How can a small helical protein cover a patch of greasy side chains while accommodating the acids and bases scattered around it? That is the problem posed by this site on the E subunit of NADH-quinone oxidoreductase from Bacteroidota. All structures and binding effects described here are computed predictions, and none has been measured.

The target sequence is: MLEKKEITICLGSSCFARGNKRTVQVIQKFIKDHKLDDYVFFHGGHCFGHCEKAPILKVDKRIYEHVDYLNVIDILSDEFDGYY

The 94-residue minibinder starts as: SGFKAYLEELAEEDPEAYERIMKLIDKLFEEHIDLIVYVIELFRAMRIARKLGGDVEKLIEAAKKAIEEVPEEAKELFEELIEKFKKLAEEAAQ

The two are predicted to dock like this:
């Protein structure tokens, strides 16, 4: 019943800056803490031609722009509503 | 409508509380990374308390309601965090 999701993060040209590392850490902790390992494939990727809008988070075909460690939980909470 | 939006509003309305929250977030990333998701989720739940007037006790009550949605294995950690936020909110009110 619950659909497996693919999450791709594109961090732009500064993908290892401190704030970008925190964003990845939050996503990973969210998946682990809510036991979503079987429902998600999370990986890095390209900015999809929109480097000026990075960091970009793509959940399946939905695109979220200017994602950082402060707003990523809002996105994940909405996307996984009903999964945990 | 989200955690970041809450922080941006707080930075304008109460810069001192904003700075305390941001210092806590930094400390969580440095020393308590295992709690970061639950703390951010607690702050999201406290948006309900903000609609109730920002009373410290209302903030604590809203946080306790949010803990009901936390996985059982993390509830003890959330209870500890609620107590720390209560102390932080009480210091901010002085």

At the outset, binder residues F3, K4, L7 and M22 gather around target L70, while binder F29 lies against target R22, V26 and Y69. The binder's third helix brings V37 and I40 to target I73. Salt bridges join binder K4 to target D68, binder D26 to target R18 and R22, and binder R44 to target D74. Each round mutates the best design so far, called the parent sequence, and is compared with it.

What happens when the starting design takes K4E, F29Y and R44K? The result is a large predicted loss, and the binder cannot be placed reliably. K4E puts an acid where lysine paired with target D68, F29Y adds a hydroxyl to a contacting ring, and R44K changes the group that reached target D74 and S77. Repulsion from D68 is plausible, but this round cannot separate the mutations.

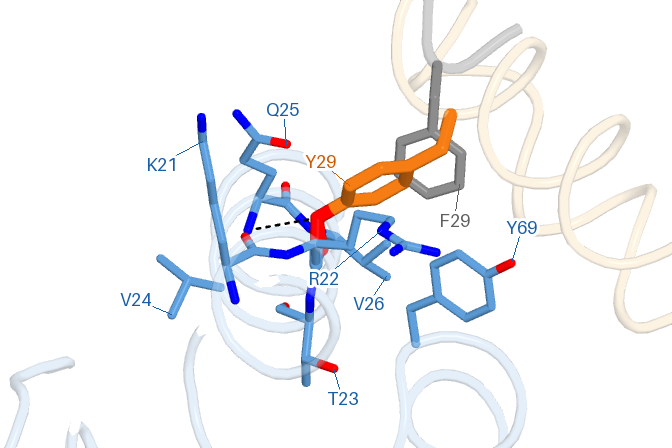
Binder F29Y is shown near target R22, Q25, V26 and Y69, with the old side chain gray, the new one orange and target residues blue. These views use one predicted model apiece and draw its polar contacts as dashes; the text follows the consensus of the predictions, so the two can differ.

How do I25L and R47Y fare? They bring a predicted gain, and both enter the parent sequence. Binder position 25, in helix 2, only grazes target Y69 and L70 with either side chain, and position 47, in helix 3, has no lasting partner before or after. Binder K4 even loses its packing against target D68, though it keeps the salt bridge, and binder R44 loses its hydrogen bond to target S77. The contacts do not explain the gain.

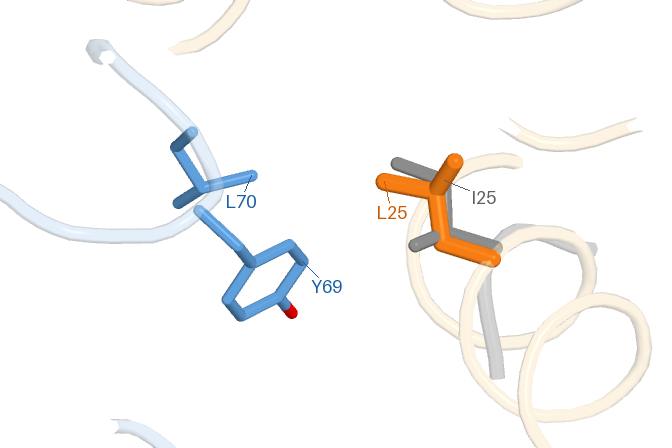
Binder I25L is shown beside target Y69 and L70.

What about K4H, F29S and R44H together? The calculation strongly disfavors them and finds no dependable bound arrangement. Histidine is mostly neutral, so it is probably a poor substitute in the salt bridges from binder K4 to target D68 and from binder R44 to target D74 and D78. Serine, meanwhile, removes the ring that rested on target R22, V26 and Y69. Any of these could contribute.

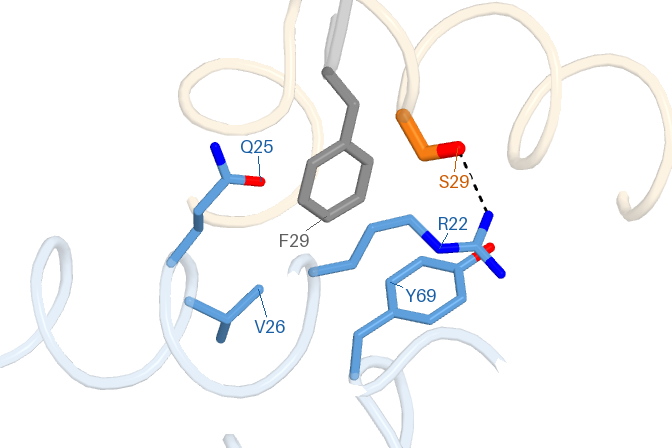
Binder F29S appears with target R22, Q25, V26 and Y69.

Do Y18H, I40M and A66M help or hurt? They are expected to help, and all are carried forward. In helix 3, binder I40 touched target I73, whereas M40 reaches V26 as well, as a longer, flexible nonpolar chain can. Binder F3 also gains target I73 as V37 loses it, binder F29 gains target Q25, and binder K4 adds a backbone hydrogen bond to target D74. Positions 18 and 66, in binder helices 2 and 4, make no persistent contact, so M40 is a tempting explanation, although it is not tested alone.

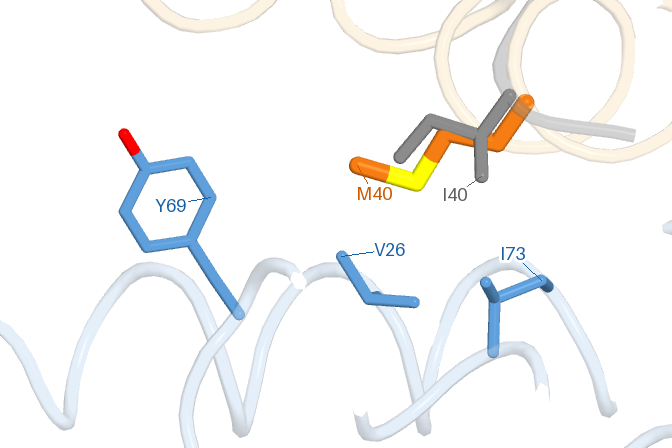
Binder I40M is drawn with target V26, Y69 and I73.

What follows from F29Q, M40R and E41R? This set is predicted to be very damaging, leaving the binder's placement uncertain. The binder trades its ring at 29 for an amide, puts a charge where M40 met target V26 and I73, and reverses the charge of E41, which hydrogen bonded to target H34. Polar groups may be costly against this nonpolar surface, but the blame cannot be divided.

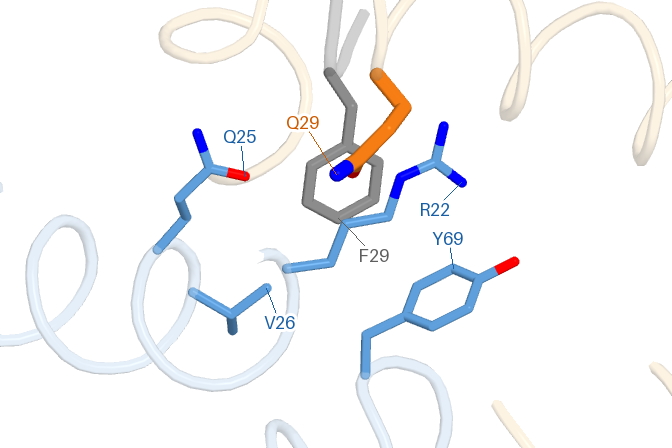
Binder F29Q is laid onto the earlier design's pose, beside target R22, Q25, V26 and Y69.

How does the parent sequence respond to L7W, M40W and E41T? It suffers a large predicted loss, with no trustworthy complex to inspect. Binder L7 sat against target L70, and M40 against target V26 and I73, spaces that may be too tight for tryptophan. Threonine may also be too short to reach target H34 as E41 did.

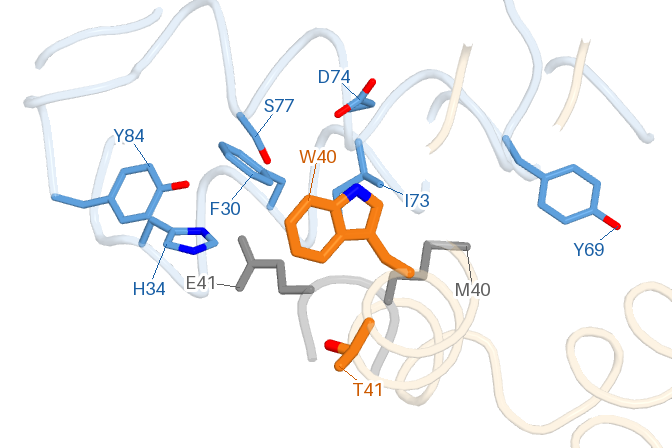
Binder M40W and E41T are shown with target residues including F30, H34, Y69 and I73.

What does I36Y do by itself? It is expected to hurt. This helix 3 position leaves target K29 for V26 and Y69, and the tyrosine hydrogen bonds to the Y69 backbone. Binder L25 also settles against target L70, and binder E30 pairs with target R22. However, binder F3 loses target L70 and I73, and K4 loses its salt bridge to target D68. The new contacts apparently do not repay what helix 1 gives up.

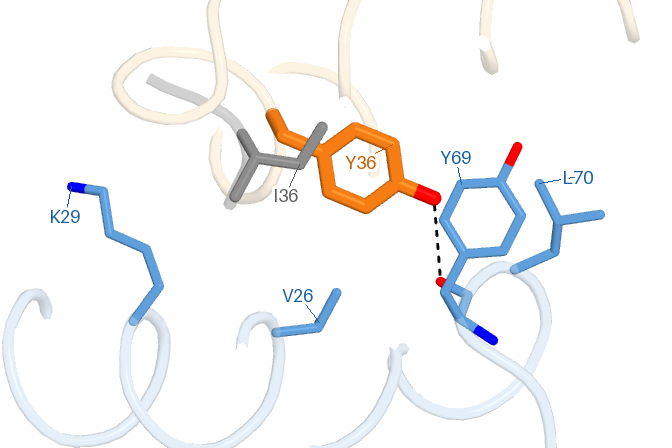
Binder I36Y appears among target V26, K29, Y69 and L70.

And if L7M is combined with F29Q? The pair is heavily disfavored by the calculation. Binder M7 fails to hold the contact that leucine made with target L70. Binder Q29 touches and hydrogen bonds to target R22, but gives up Q25, V26 and Y69. Binder K4 and I36 also slip off target L70 and K29, respectively. A hydrogen bond seems a poor exchange for broad packing, though L7M may share responsibility.

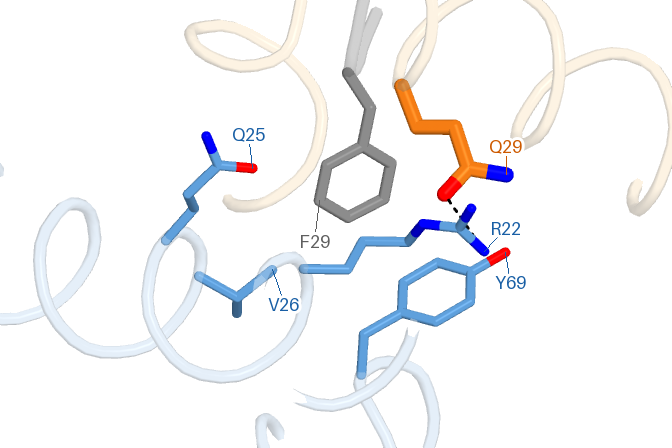
Binder F29Q is shown with target R22, Q25, V26 and Y69.

Where do F29D, I33L and V37A lead? They lead to a large predicted loss and no reliable binding geometry. Aspartate replaces the binder's ring with a small charged group, leucine reshapes the side chain that met target Q25, and alanine trims the one that met target K29 and F30. Lost nonpolar coverage is a reasonable reading of the combined effect.

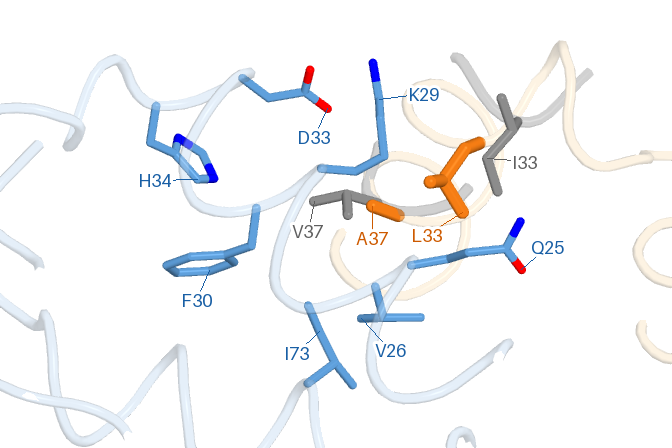
Binder V37A and I33L are laid onto the earlier design's pose, near target Q25, K29 and F30.

What is the effect of Y38P, in helix 3? It is predicted to be advantageous and joins the parent sequence. Binder Y38 lay against target D33 in the starting design but has no stable contact by this round, and proline only brushes D33. Binder I36 also loses target K29. Proline often disturbs helices, and these contacts offer no clear reason for the gain.

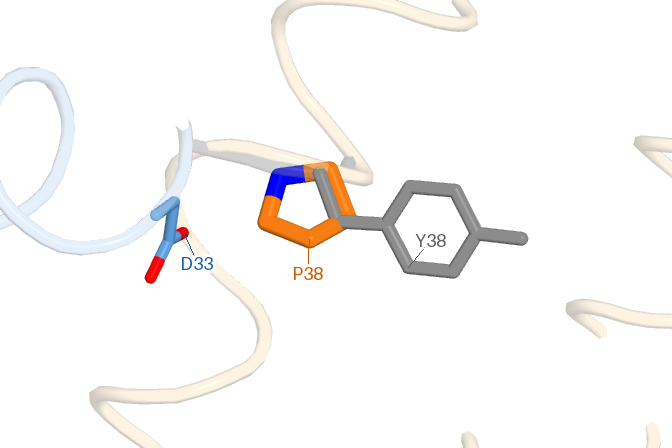
Binder Y38P is drawn next to target D33.

How does F3W fare in helix 1? The calculation disfavors it. Tryptophan keeps phenylalanine's contacts with target L70 and I73 and the backbone hydrogen bond to target D74, and adds a hydrogen bond to the L70 backbone. The larger ring may fit less comfortably, but the contacts themselves do not account for the loss.

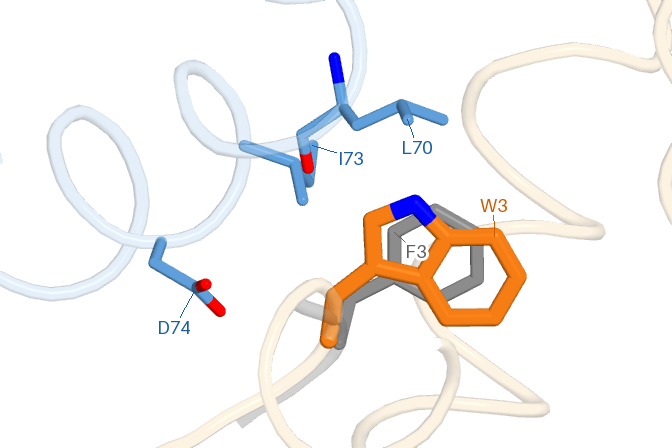
Binder F3W is shown with target L70, I73 and D74.

What comes of H18L, V39F and L59V? They are predicted to be tolerated, with essentially no change, and the parent sequence is kept. These binder positions lie in helices 2, 3 and 4, and none engages the target consistently with either side chain, which fits a neutral result.

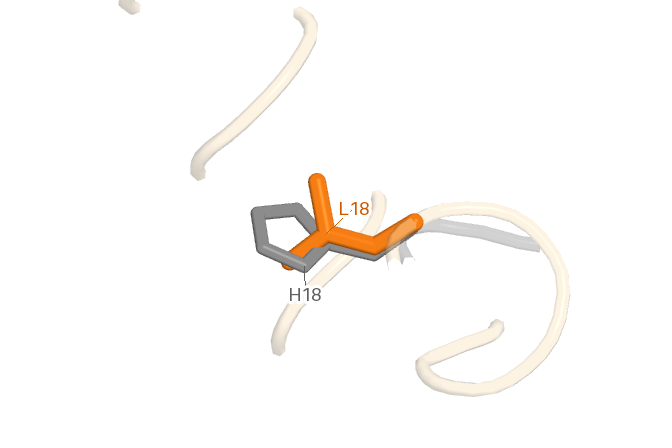
Binder H18L is shown with no target residue close enough to draw.

Do G2A, F3L and F29Y help or hurt? They are expected to hurt badly. Binder position 2, in a loop, goes from skimming target D74 to forming a backbone hydrogen bond with it, while L3 keeps target I73 but loses L70. Binder Y29 hydrogen bonds to target Q25 and retains R22, but leaves V26 and Y69. Binder K4 loses target D68, L70 and N71, although V37 gains target I73 and M40 gains target L70. Both weaker seating of helix 1 and the hydroxyl's need for a polar partner could be involved.

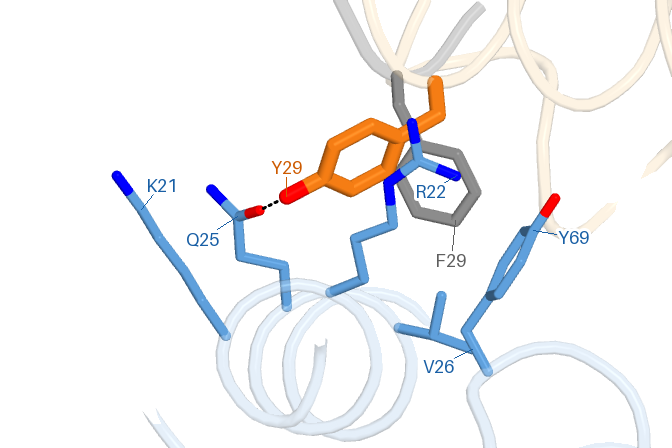
Binder F29Y appears with target K21, R22, Q25, V26 and Y69.

What happens with M22F, F29D and R44S? The predicted loss is large, and no convincing complex emerges. Binder position 22, in helix 2, becomes bulkier where methionine met target L70, and position 29 loses its ring. Serine at 44 cannot replace arginine's salt bridges to target D74 and D78. Packing and charge pairing may therefore suffer together.

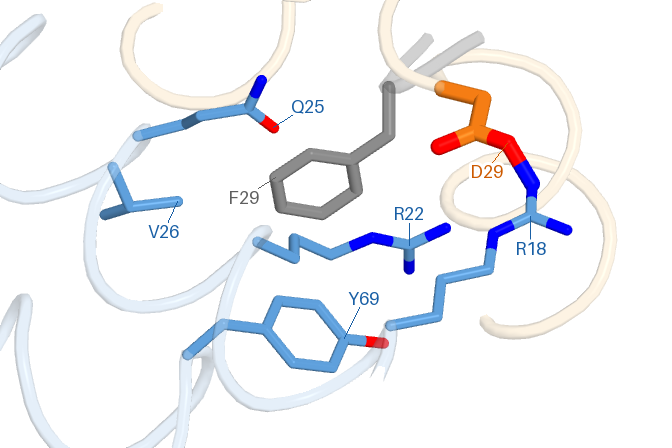
Binder F29D is drawn with target R18, R22, Q25, V26 and Y69.

What does V37R do alone? It is predicted to be severely damaging, and the binder's position becomes uncertain. In helix 3, valine nestled against target K29 and F30. Arginine is much longer and brings a positive charge near that lysine, so crowding and repulsion are both plausible causes.

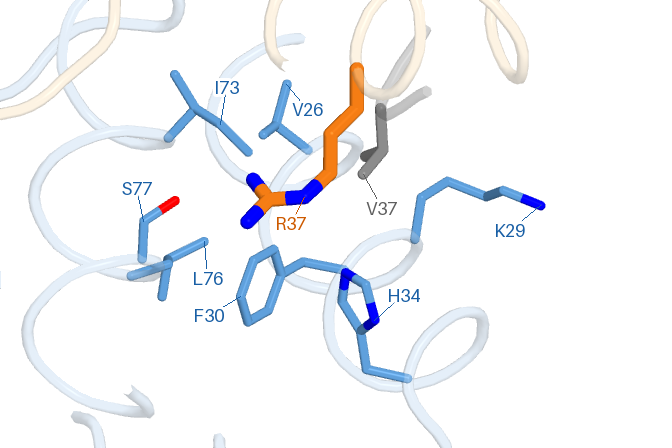
Binder V37R is laid onto the earlier design's pose, near target K29, F30, H34 and I73.

How does F29D fare on its own? It is strongly disfavored by the calculation. Where phenylalanine covered target R22, Q25, V26 and Y69, aspartate scarcely reaches R22, and the binder shifts. Binder L25 and L28 gain backbone hydrogen bonds to target R22, and E30 pairs with target K21, but F3 and K4 lose target L70 and the salt bridge to target D68 breaks. The ring thus appears to seat the whole binder, a job an acid cannot do even beside an arginine.

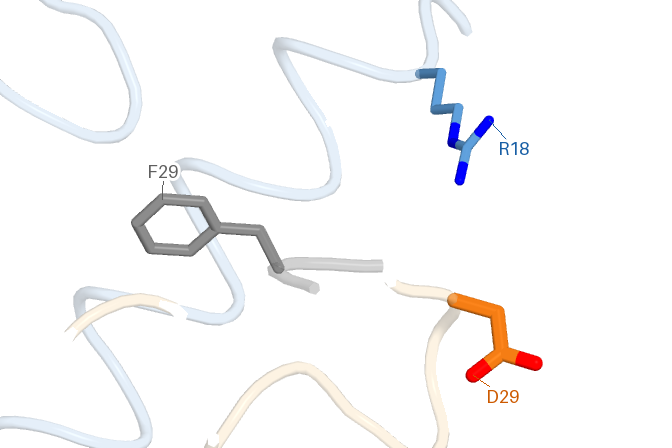
Binder F29D is shown near target R18, with the old binder laid onto the new pose.

The best design overall carries Y18H, I25L, Y38P, I40M, R47Y and A66M, giving a large predicted gain over the start and a confidently modelled interface.

Its sequence is: SGFKAYLEELAEEDPEAHERIMKLLDKLFEEHIDLIVPVMELFRAMYIARKLGGDVEKLIEAAKKMIEEVPEEAKELFEELIEKFKKLAEEAAQ

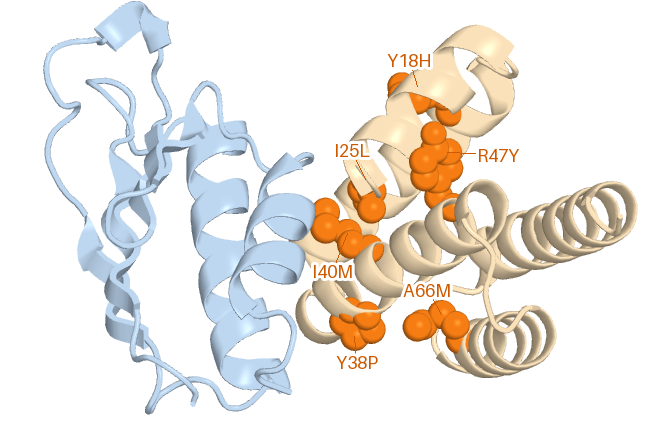
The whole final complex is shown with the target pale blue, the binder pale orange and side chains that differ from the start as orange spheres.

What, then, does this target want from a binder? The predictions favor a closely fitted nonpolar center, with phenylalanine at binder position 29 against target R22, Q25, V26 and Y69. Every variant replacing it shows a large predicted loss, although only aspartate is tested alone. They also favor compact valine at 37 against target K29 and F30, and phenylalanine over tryptophan at 3, which joins binder L7 and M22 around target L70. Flexible methionine at 40 spans target V26 and I73, though its support comes from combined mutations.

Around that center, the favored design keeps complementary polar groups: binder K4 for target D68, binder D26 for target R18 and R22, binder E41 for target H34, and binder R44 for target D74 and D78. The calculations argue against an acid at binder position 29, arginine at 37, and the larger side chains tried at 3 and 36, even when those add a hydrogen bond.